Designing a small helical binder for FlgN

This site posed a problem of mixed chemistry: a binder had to cover exposed aliphatic and aromatic side chains while also accommodating the acidic and basic groups beside them. The target was FlgN from Legionellaceae, possibly one domain of the protein, and the binder was a 94-residue minibinder. Nothing was measured experimentally; all structures and effects on binding were computational predictions.

Target sequence: MSQNNSCYGLNLLPIYLDIIEERLESALSQLKNLQQMQVPSQPLDPKTLGGIIKYHEAQKINNQTCFEQCKQWRNDNPNEEQLHQIAHIEKSAAKLELVAQEILKSAEYIKGKNNNLIQEINRNCSERKTLVRKGKPPHRKENPNIF

Starting binder sequence: DPIEMIEEQEFDIAEIEEEIEQIRDKELSEEDREILETLSEKIEKEQEMSEEVAEMVEEEEDEEKKEKSEELSPAVAMNLELLKKFLARIKKRQ

A model of the two together, with the target as the first chain:
């Protein structure tokens, strides 16, 4: 009894592979862009940052489904070409999982810095110029004001 | 330049139906026809369920639940992405 999201047949392997490779390439590009935006002078828009986090948290679920789908395909008597496609999907999904983790780490770091800045401004309404760039991660109780 | 985001996919059902109509004039292999029928059936079922959930949520006062019910599930999004990729591959073969 399958509880997986839409069990697919072996005939979809080439198309599913294209999707996974595209997702990997997009994630790699986003990670590169995030790493290049380590310039501290302009914080990333909170809505954009939230979207990045939400997308890649959902992507972790998609990766689990992908590995389960590959297990099912391996049980469907794939031929040699199909075995190569399954292996390629597994390799790309594993890379995507690692890249998504790095994206989430970078986004959470930026989010933490933004929250510290906002909390400092709220405490010192007259001290906007006293932005505290401590170089330390925020270690006080985290109260993320998501909304 | 702000960082380019990977946006959530938005799917235009009318565009997809138009692309399906365009390939009806082509000879599809048995395998390609089977893929099209499988994906179309999955999407049709999932659309029907989504409409039922949206009707139920409209009666809810909880705005958070209403927003969650309007989001595409990962399974629906994957089926639509597969269909779009399939259609693009068929068009490329001409």
């Amino acid at each position: 009894m399958s509880q997986n999201n839409s069990c697919y047949g072996l005939n979809l392997l080439p198309i599913y592979l294209d999707i996974i490779e595209e997702r990997l390439e997009s994630a790699l590009s986003q990670l590169k862009n995030l790493q290049q935006m380590q310039v501290p002078s302009q914080p990333l828009d909170p809505k954009t940052l939230g979207g990045i986090i939400k997308y890649h948290e959902a992507q972790k679920i998609n990766n689990q489904t992908c590995f389960e789908q590959c297990k099912q395909w391996r049980n469907d008597n794939p031929n040699e070409e199909q075995l190569h496609q399954i292996a390629h999907i597994e390799k790309s999904a594993a890379k995507l999982e690692l890249v998504a983790q790095e994206i989430l780490k970078s986004a959470e770091y930026i989010k933490g810095k933004n929250n510290n800045l906002i909390q400092e401004i709220n405490r010192n309404c007259s001290e906007r110029k006293t932005l505290v760039r401590k170089g330390k991660p925020p270690h006080r109780k985290e109260n993320p004001n998501i909304f | 330049d702000p960082i380019e985001m990977i946006e959530e996919q938005e799917f235009d059902i009318a565009e997809i139906e138009e692309e399906i109509e365009q390939i009806r004039d082509k000879e599809l292999s048995e395998e390609d026809r089977e893929i099209l029928e499988t994906l179309s059936e999955k999407i049709e079922k999932e659309q029907e369920m989504s409409e039922e959930v949206a009707e139920m949520v409209e009666e809810e006062e909880d705005e958070e639940k209403k927003e969650k019910s309007e989001e595409l599930s990962p399974a629906v999004a994957m089926n639509l992405e597969l269909l779009k990729k399939f259609l693009a591959r068929i068009k490329k073969r001409q």

In the starting model, the binder's third helix laid M78, L82 and F86 across a hydrophobic patch formed by target Y8, I15, Y16 and I19. Alongside it, binder E81, K85 and R89 made salt bridges with target R23, E22 and D18, respectively. The second helix met target Y8, N11 and L12, and the start of the first helix reached farther along the target.

Each design added mutations to the template, meaning the best design up to that point, and was compared with it. Mutations always refer to the binder.

1. E70A with M78F, both in the third helix, was predicted to bind worse than the starting design. Position 70 had no stable contact either way. Methionine 78 had lain against target Y8, Y16 and I19, whereas phenylalanine left Y8 and reached R23. A rigid ring may have fitted differently from a flexible chain, but neither mutation was tested alone.

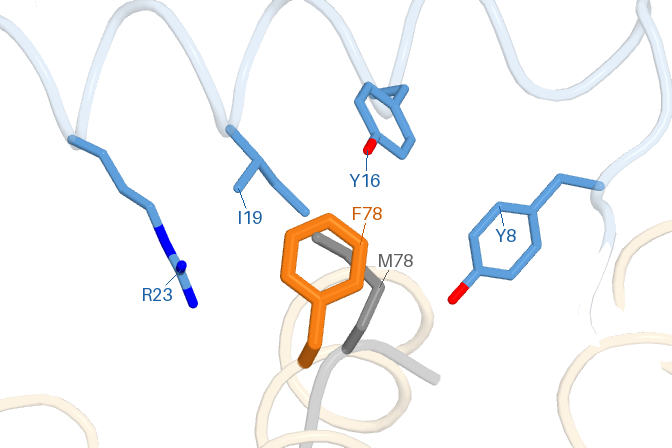
M78F beside target Y8, Y16, I19 and R23, with the old side chain in gray, the new one in orange and target residues in blue. Dashes in these pictures mark polar contacts in a single prediction; some don't hold up in repeat predictions, and the text doesn't count them.

2. K45E, E70A and M78F together underperformed in silico. Position 45, in the second helix, made no lasting contact with either charge, and position 70 again stayed clear. F78 spread toward target I20, R23 and N62 and left Y8, which also lost its packing with binder N79 but gained binder L39. Touching more of the target did not make a better design.

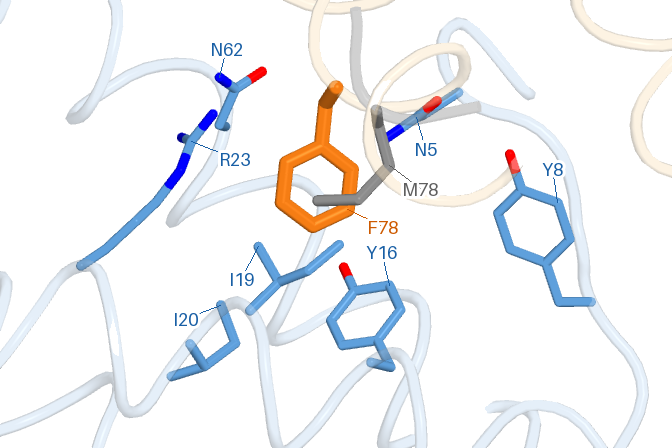
M78F with target Y8, Y16, I19, I20, R23 and N62.

3. E71Y plus E81Q, in the third helix, was predicted to be tolerated, leaving the template unchanged. Tyrosine 71 replaced a salt bridge to target K54 with a hydrogen bond and packing. Glutamate 81 had paired with target R23 but also sat near the like charge of E22. Glutamine removed that repulsion, hydrogen-bonded to R23 and stayed against I19, so gains and losses may have cancelled.

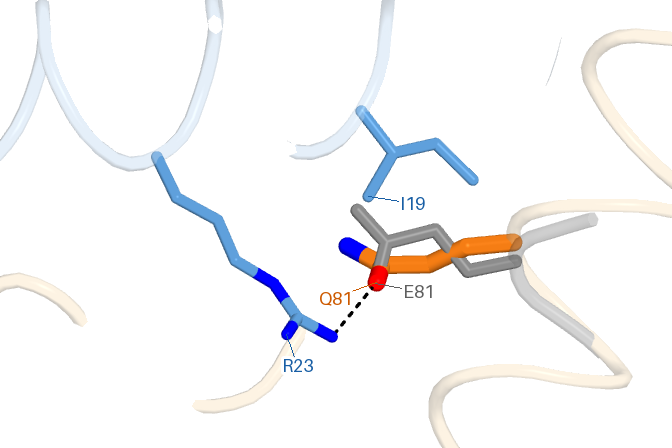
E81Q next to target I19 and R23.

4. E46L, K65A and E81Q came out ahead in the prediction, and all three were carried forward in a new template. Q81 again exchanged its salt bridge for a hydrogen bond to target R23. L46, in the second helix, only grazed target N5, and position 65 remained out of contact. The binder also settled differently: its L39 met target Y8, and its I3 left N33, L34 and M37. Since E81Q had brought no net gain in design 3, the credit belonged to the combination.

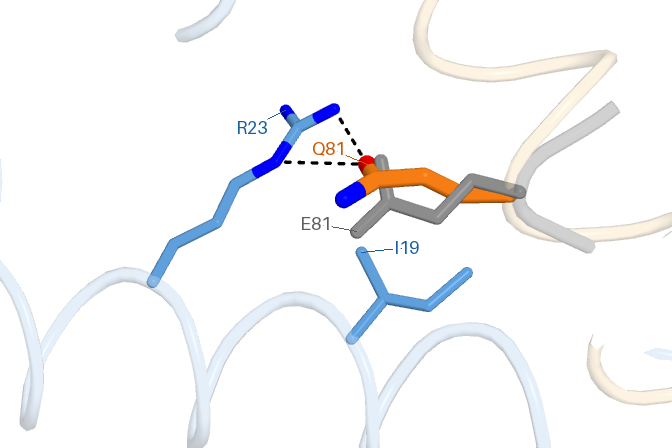
E81Q and target residues I19 and R23.

5. K45G, E70N and L82M made little difference to the prediction and were not kept. Position 45 stayed off the target, and position 70 still skimmed target I61. At the center of the patch, methionine 82 preserved leucine's contacts with target Y8, I15, Y16 and I19 and added L12. A flexible hydrophobic chain of similar size was apparently an adequate substitute.

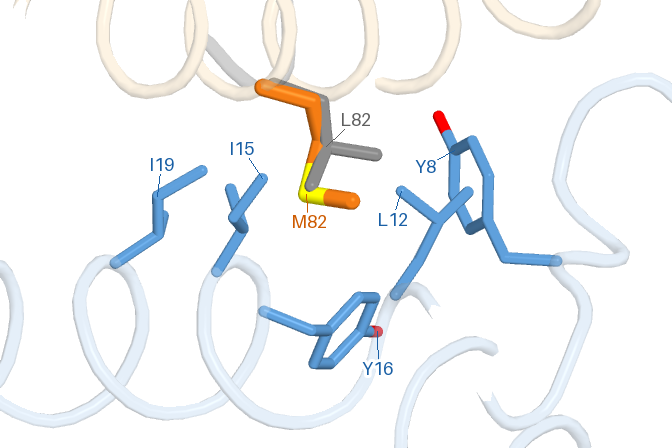
L82M among target Y8, L12, I15, Y16 and I19.

6. P74T, L82Y and F86L, all in the third helix, were predicted to be severely damaging. The binder could no longer be placed reliably, so there were no new contacts to interpret. In the template, P74 had lightly touched target A58, I61 and N62, L82 had filled the middle of the patch, and F86 had covered I15. Altering two patch residues at once was a plausible cause, though unproven.

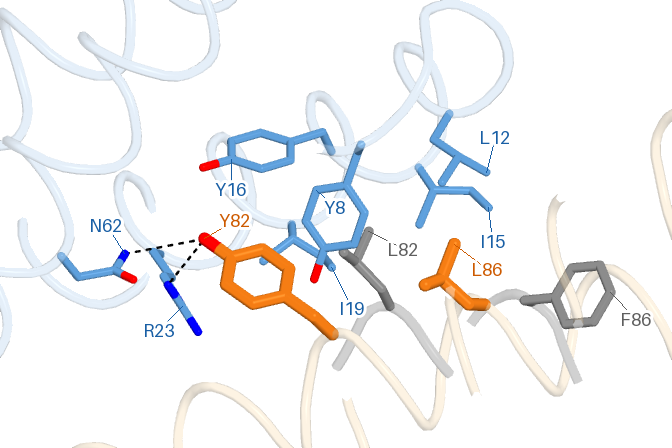
L82Y and F86L with target Y8, L12, I15, Y16 and I19.

7. I16M with P74A outperformed the template in silico, and both mutations joined those from design 4 in the new template. Binder position 16, in the first helix, had no stable target contact before or after. Alanine 74 brushed target I61 and N62 much as proline had, and binder L39 lost Y8. The contacts did not explain the gain. Alanine generally suits a helix better than proline, so the benefit may have lain in the binder's own fold.

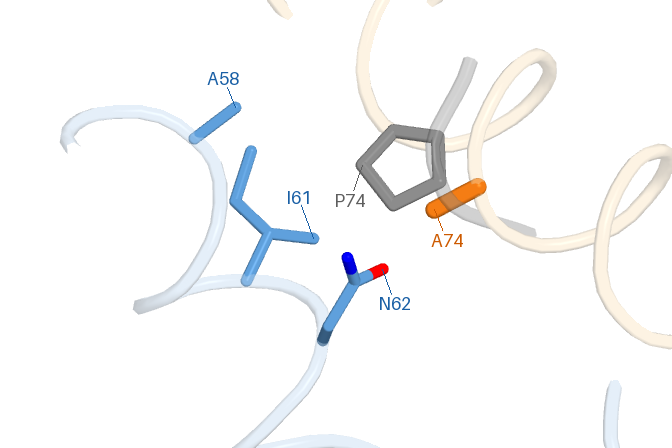
P74A near target A58, I61 and N62.

8. M5D, M78F and F86H were predicted to be tolerated, and the template stood. In the first helix, D5 formed a salt bridge with target K54 where methionine had made no firm contact. F78 kept target Y16 and I19 and added N62, while histidine 86, another flat ring, still covered I15. Against those gains, binder L82 lost Y16 and binder K42 lost its hydrogen bond to the backbone of target N5.

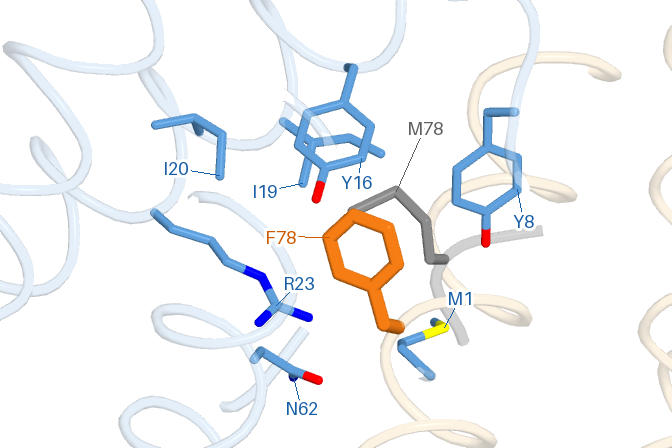
M78F surrounded by target Y8, Y16, I19, I20, R23 and N62.

9. I35L with M78I came out far behind in the prediction. Leucine 35, in the second helix, retained the contacts with target N11 and L12. Isoleucine 78, however, only skimmed Y16, I19 and their neighbors, where methionine had rested firmly. A shorter chain branched near the backbone probably could not fill that space, although I35L may have contributed.

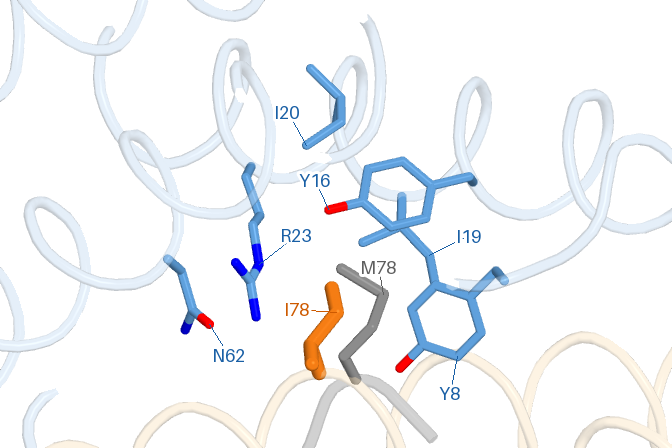
M78I facing target Y8, Y16, I19, I20, R23 and N62.

10. E34D plus M78F left predicted binding essentially unchanged and was not retained. Either acid at position 34, in the second helix, made only glancing contact with target N11. As in design 8, F78 held Y16 and I19 and reached N62, while binder L82 lost Y16. The ring seemed to redistribute the packing without improving it.

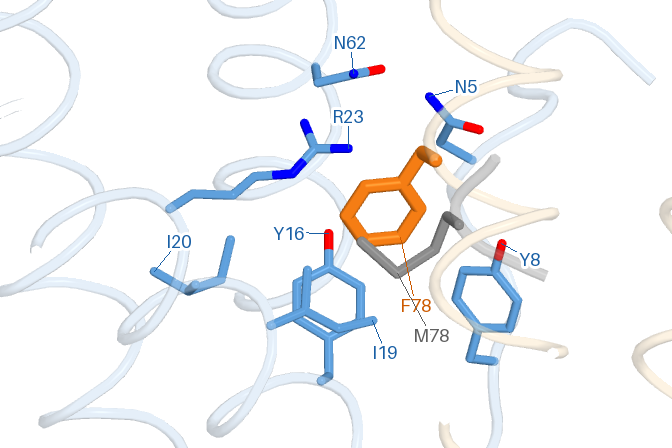
M78F with target residues including Y16, I19 and N62.

11. K45R, E70D and R89M performed about as well as the template in silico and were not adopted. Arginine 45 gave up lysine's contact with target N4 for a light touch on S6, and position 70 remained marginal. Near the end of the third helix, methionine 89 lost the salt bridge to target D18 but stayed against I15. That bridge therefore appeared dispensable in this combination.

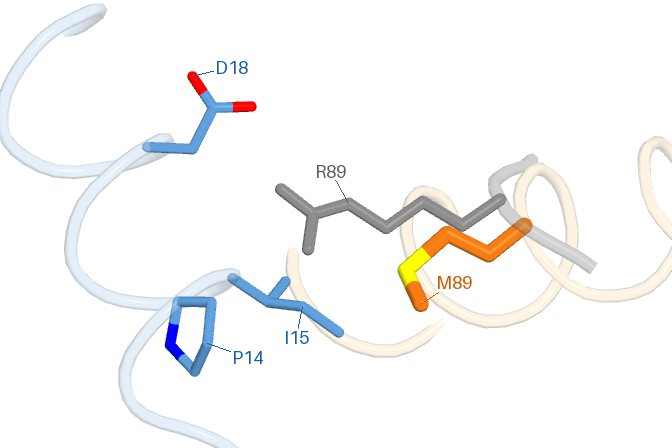
R89M beside target P14, I15 and D18.

12. F86L with R89E was predicted to bind much worse. Leucine 86 kept target I15 and added L12, which binder I35 lost. Glutamate 89 still touched I15 but replaced a partner for target D18 with a like charge. Because neutral methionine had been tolerated there, repulsion was a likelier explanation than the missing bridge. Losing the ring at 86 may also have mattered, since F86L appeared in design 6 too.

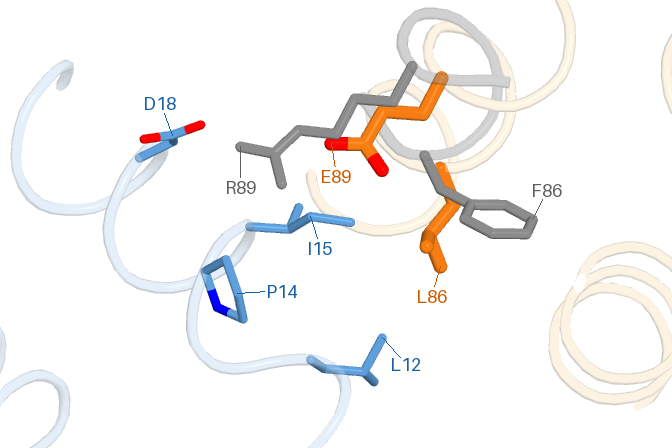
R89E and F86L with target L12, P14, I15 and D18.

13. T38E, M78F and F86H underperformed in silico. In the second helix, E38 turned threonine's faint contacts with target Y8 and L12 into firm ones and hydrogen-bonded to the backbone of G9. H86 stayed on I15, F78 extended to R23 and N62, and binder L82 again lost Y16. The same two rings had been tolerated in design 8, and the contacts did not clearly account for the difference.

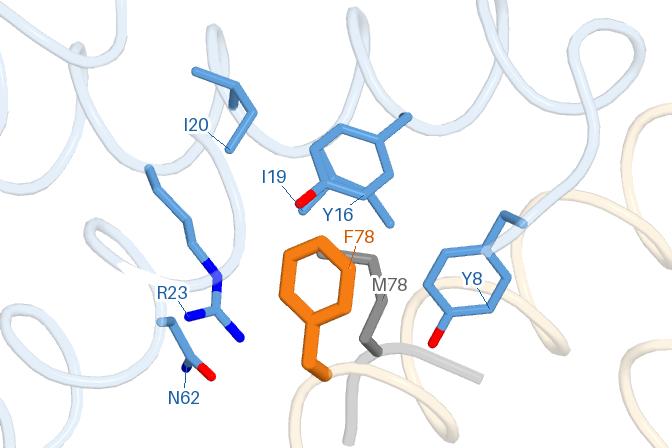
M78F amid target Y8, Y16, I19, I20, R23 and N62.

14. M5D and K84R were predicted to be tolerated but did not displace the template. D5 again paired with target K54, while third-helix position 84 made no stable contact as lysine or arginine. Binder K85 gained a bridge to target D18, and binder K42 lost its hydrogen bond to N5. Exposed salt bridges compete with water, which may explain why the new ones added nothing.

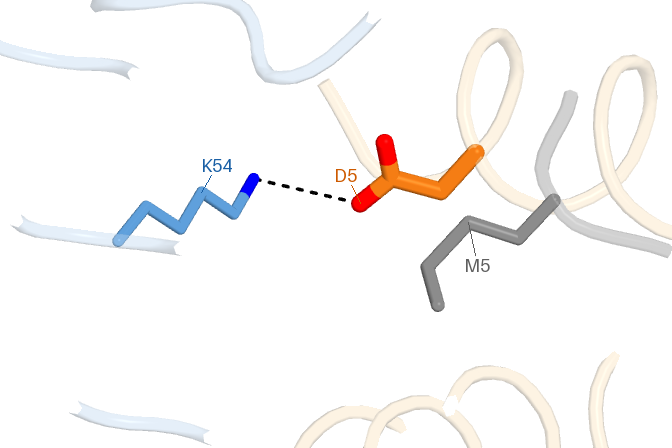
M5D and target K54.

15. T38E with E70A came out level in the prediction, so the template remained. E38 again lay against target Y8 and L12 and bonded to the G9 backbone, while position 70 still only grazed I61. The cost of partly burying a carboxylate may have offset the new contacts. T38E thus did not appear harmful in every setting.

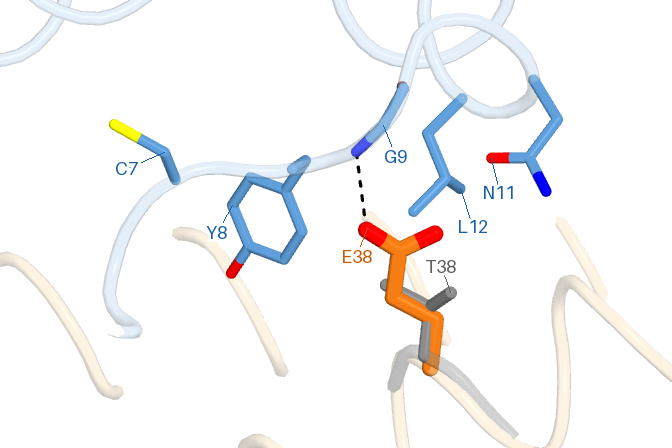
T38E near target Y8, G9, N11 and L12.

16. Q81Y with K85Y, on adjacent turns of the third helix, was predicted to be damaging. Y81 kept target I19 and the hydrogen bond to R23 and reached P144 and I146. Y85 exchanged the salt bridge with target E22 for a hydrogen bond and left I15. The binder moved, and its M78 lost Y16 and I19. Bulky rings at the rim had probably levered the helix away from the hydrophobic patch.

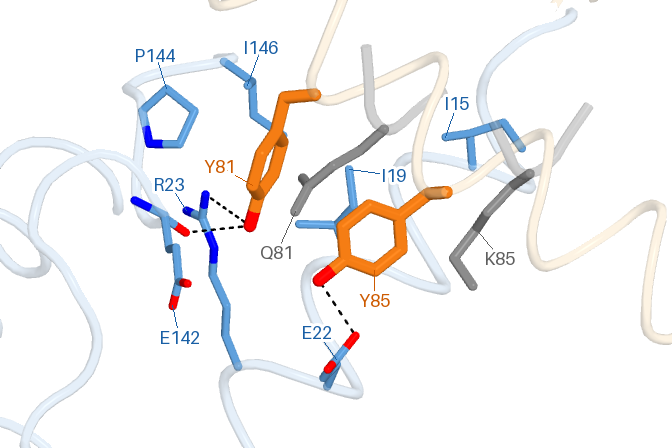
K85Y and Q81Y with target I15, I19, E22, R23, P144 and I146.

17. L82Y with K85R fell far behind in the prediction. Tyrosine 82 kept leucine's partners and added target L12. Arginine 85 preserved the bridge to E22 but left I15 and D18, and binder M78 again lost Y16 and I19. Methionine 82 had been tolerated, whereas both designs containing Y82 fared very poorly. This suggested that tyrosine was too bulky or polar here, although it was never tested alone.

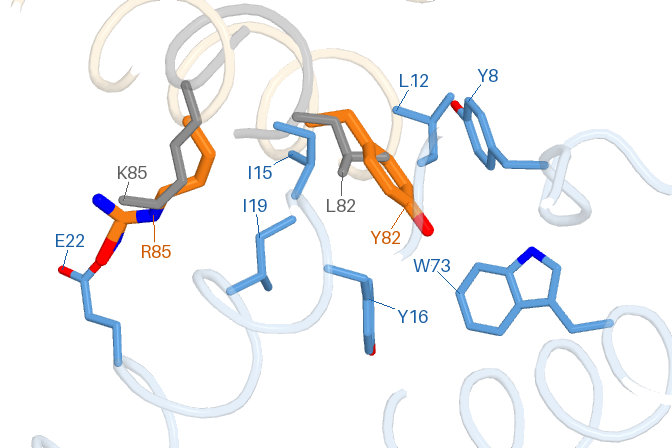
L82Y and K85R with target Y8, L12, I15, Y16, I19 and E22.

The best design overall was design 7, carrying I16M, E46L, K65A, P74A and E81Q. It was predicted to bind better than the starting design, with a confidently modelled interface.

Final binder sequence: DPIEMIEEQEFDIAEMEEEIEQIRDKELSEEDREILETLSEKIEKLQEMSEEVAEMVEEEEDEEAKEKSEELSAAVAMNLQLLKKFLARIKKRQ

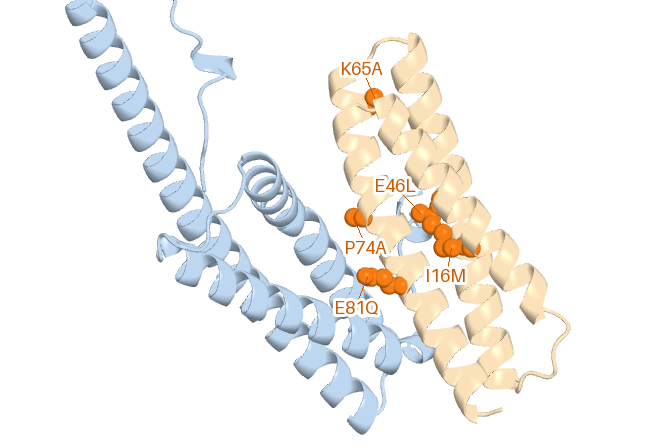
The final complex, with the target in pale blue, the binder in pale orange and side chains that differ from the start as orange spheres.

The predictions favored a binder whose third helix sat closely on target Y8, I15, Y16 and I19. That meant methionine at 78, leucine or methionine at 82, and a ring at 86, with phenylalanine retained. Designs with F78 were at best neutral, and I78, Y82 and L86 appeared only in much poorer designs, always alongside other mutations. Binder N79 hydrogen-bonded to target Y8, while the second helix supplied hydrophobic I35 for target N11 and L12, long, basic K42 for N5 and Y8, and K45 for N4.

At the rim, the predictions favored slender side chains that respected the target's charges: neutral glutamine at 81 for R23, lysine at 85 for E22, and arginine or neutral methionine at 89 near D18. They argued against an acid at 89 and against paired tyrosines at 81 and 85. Extra peripheral contacts brought no evident predicted gain, and preserving the fit on the hydrophobic patch appeared to matter more.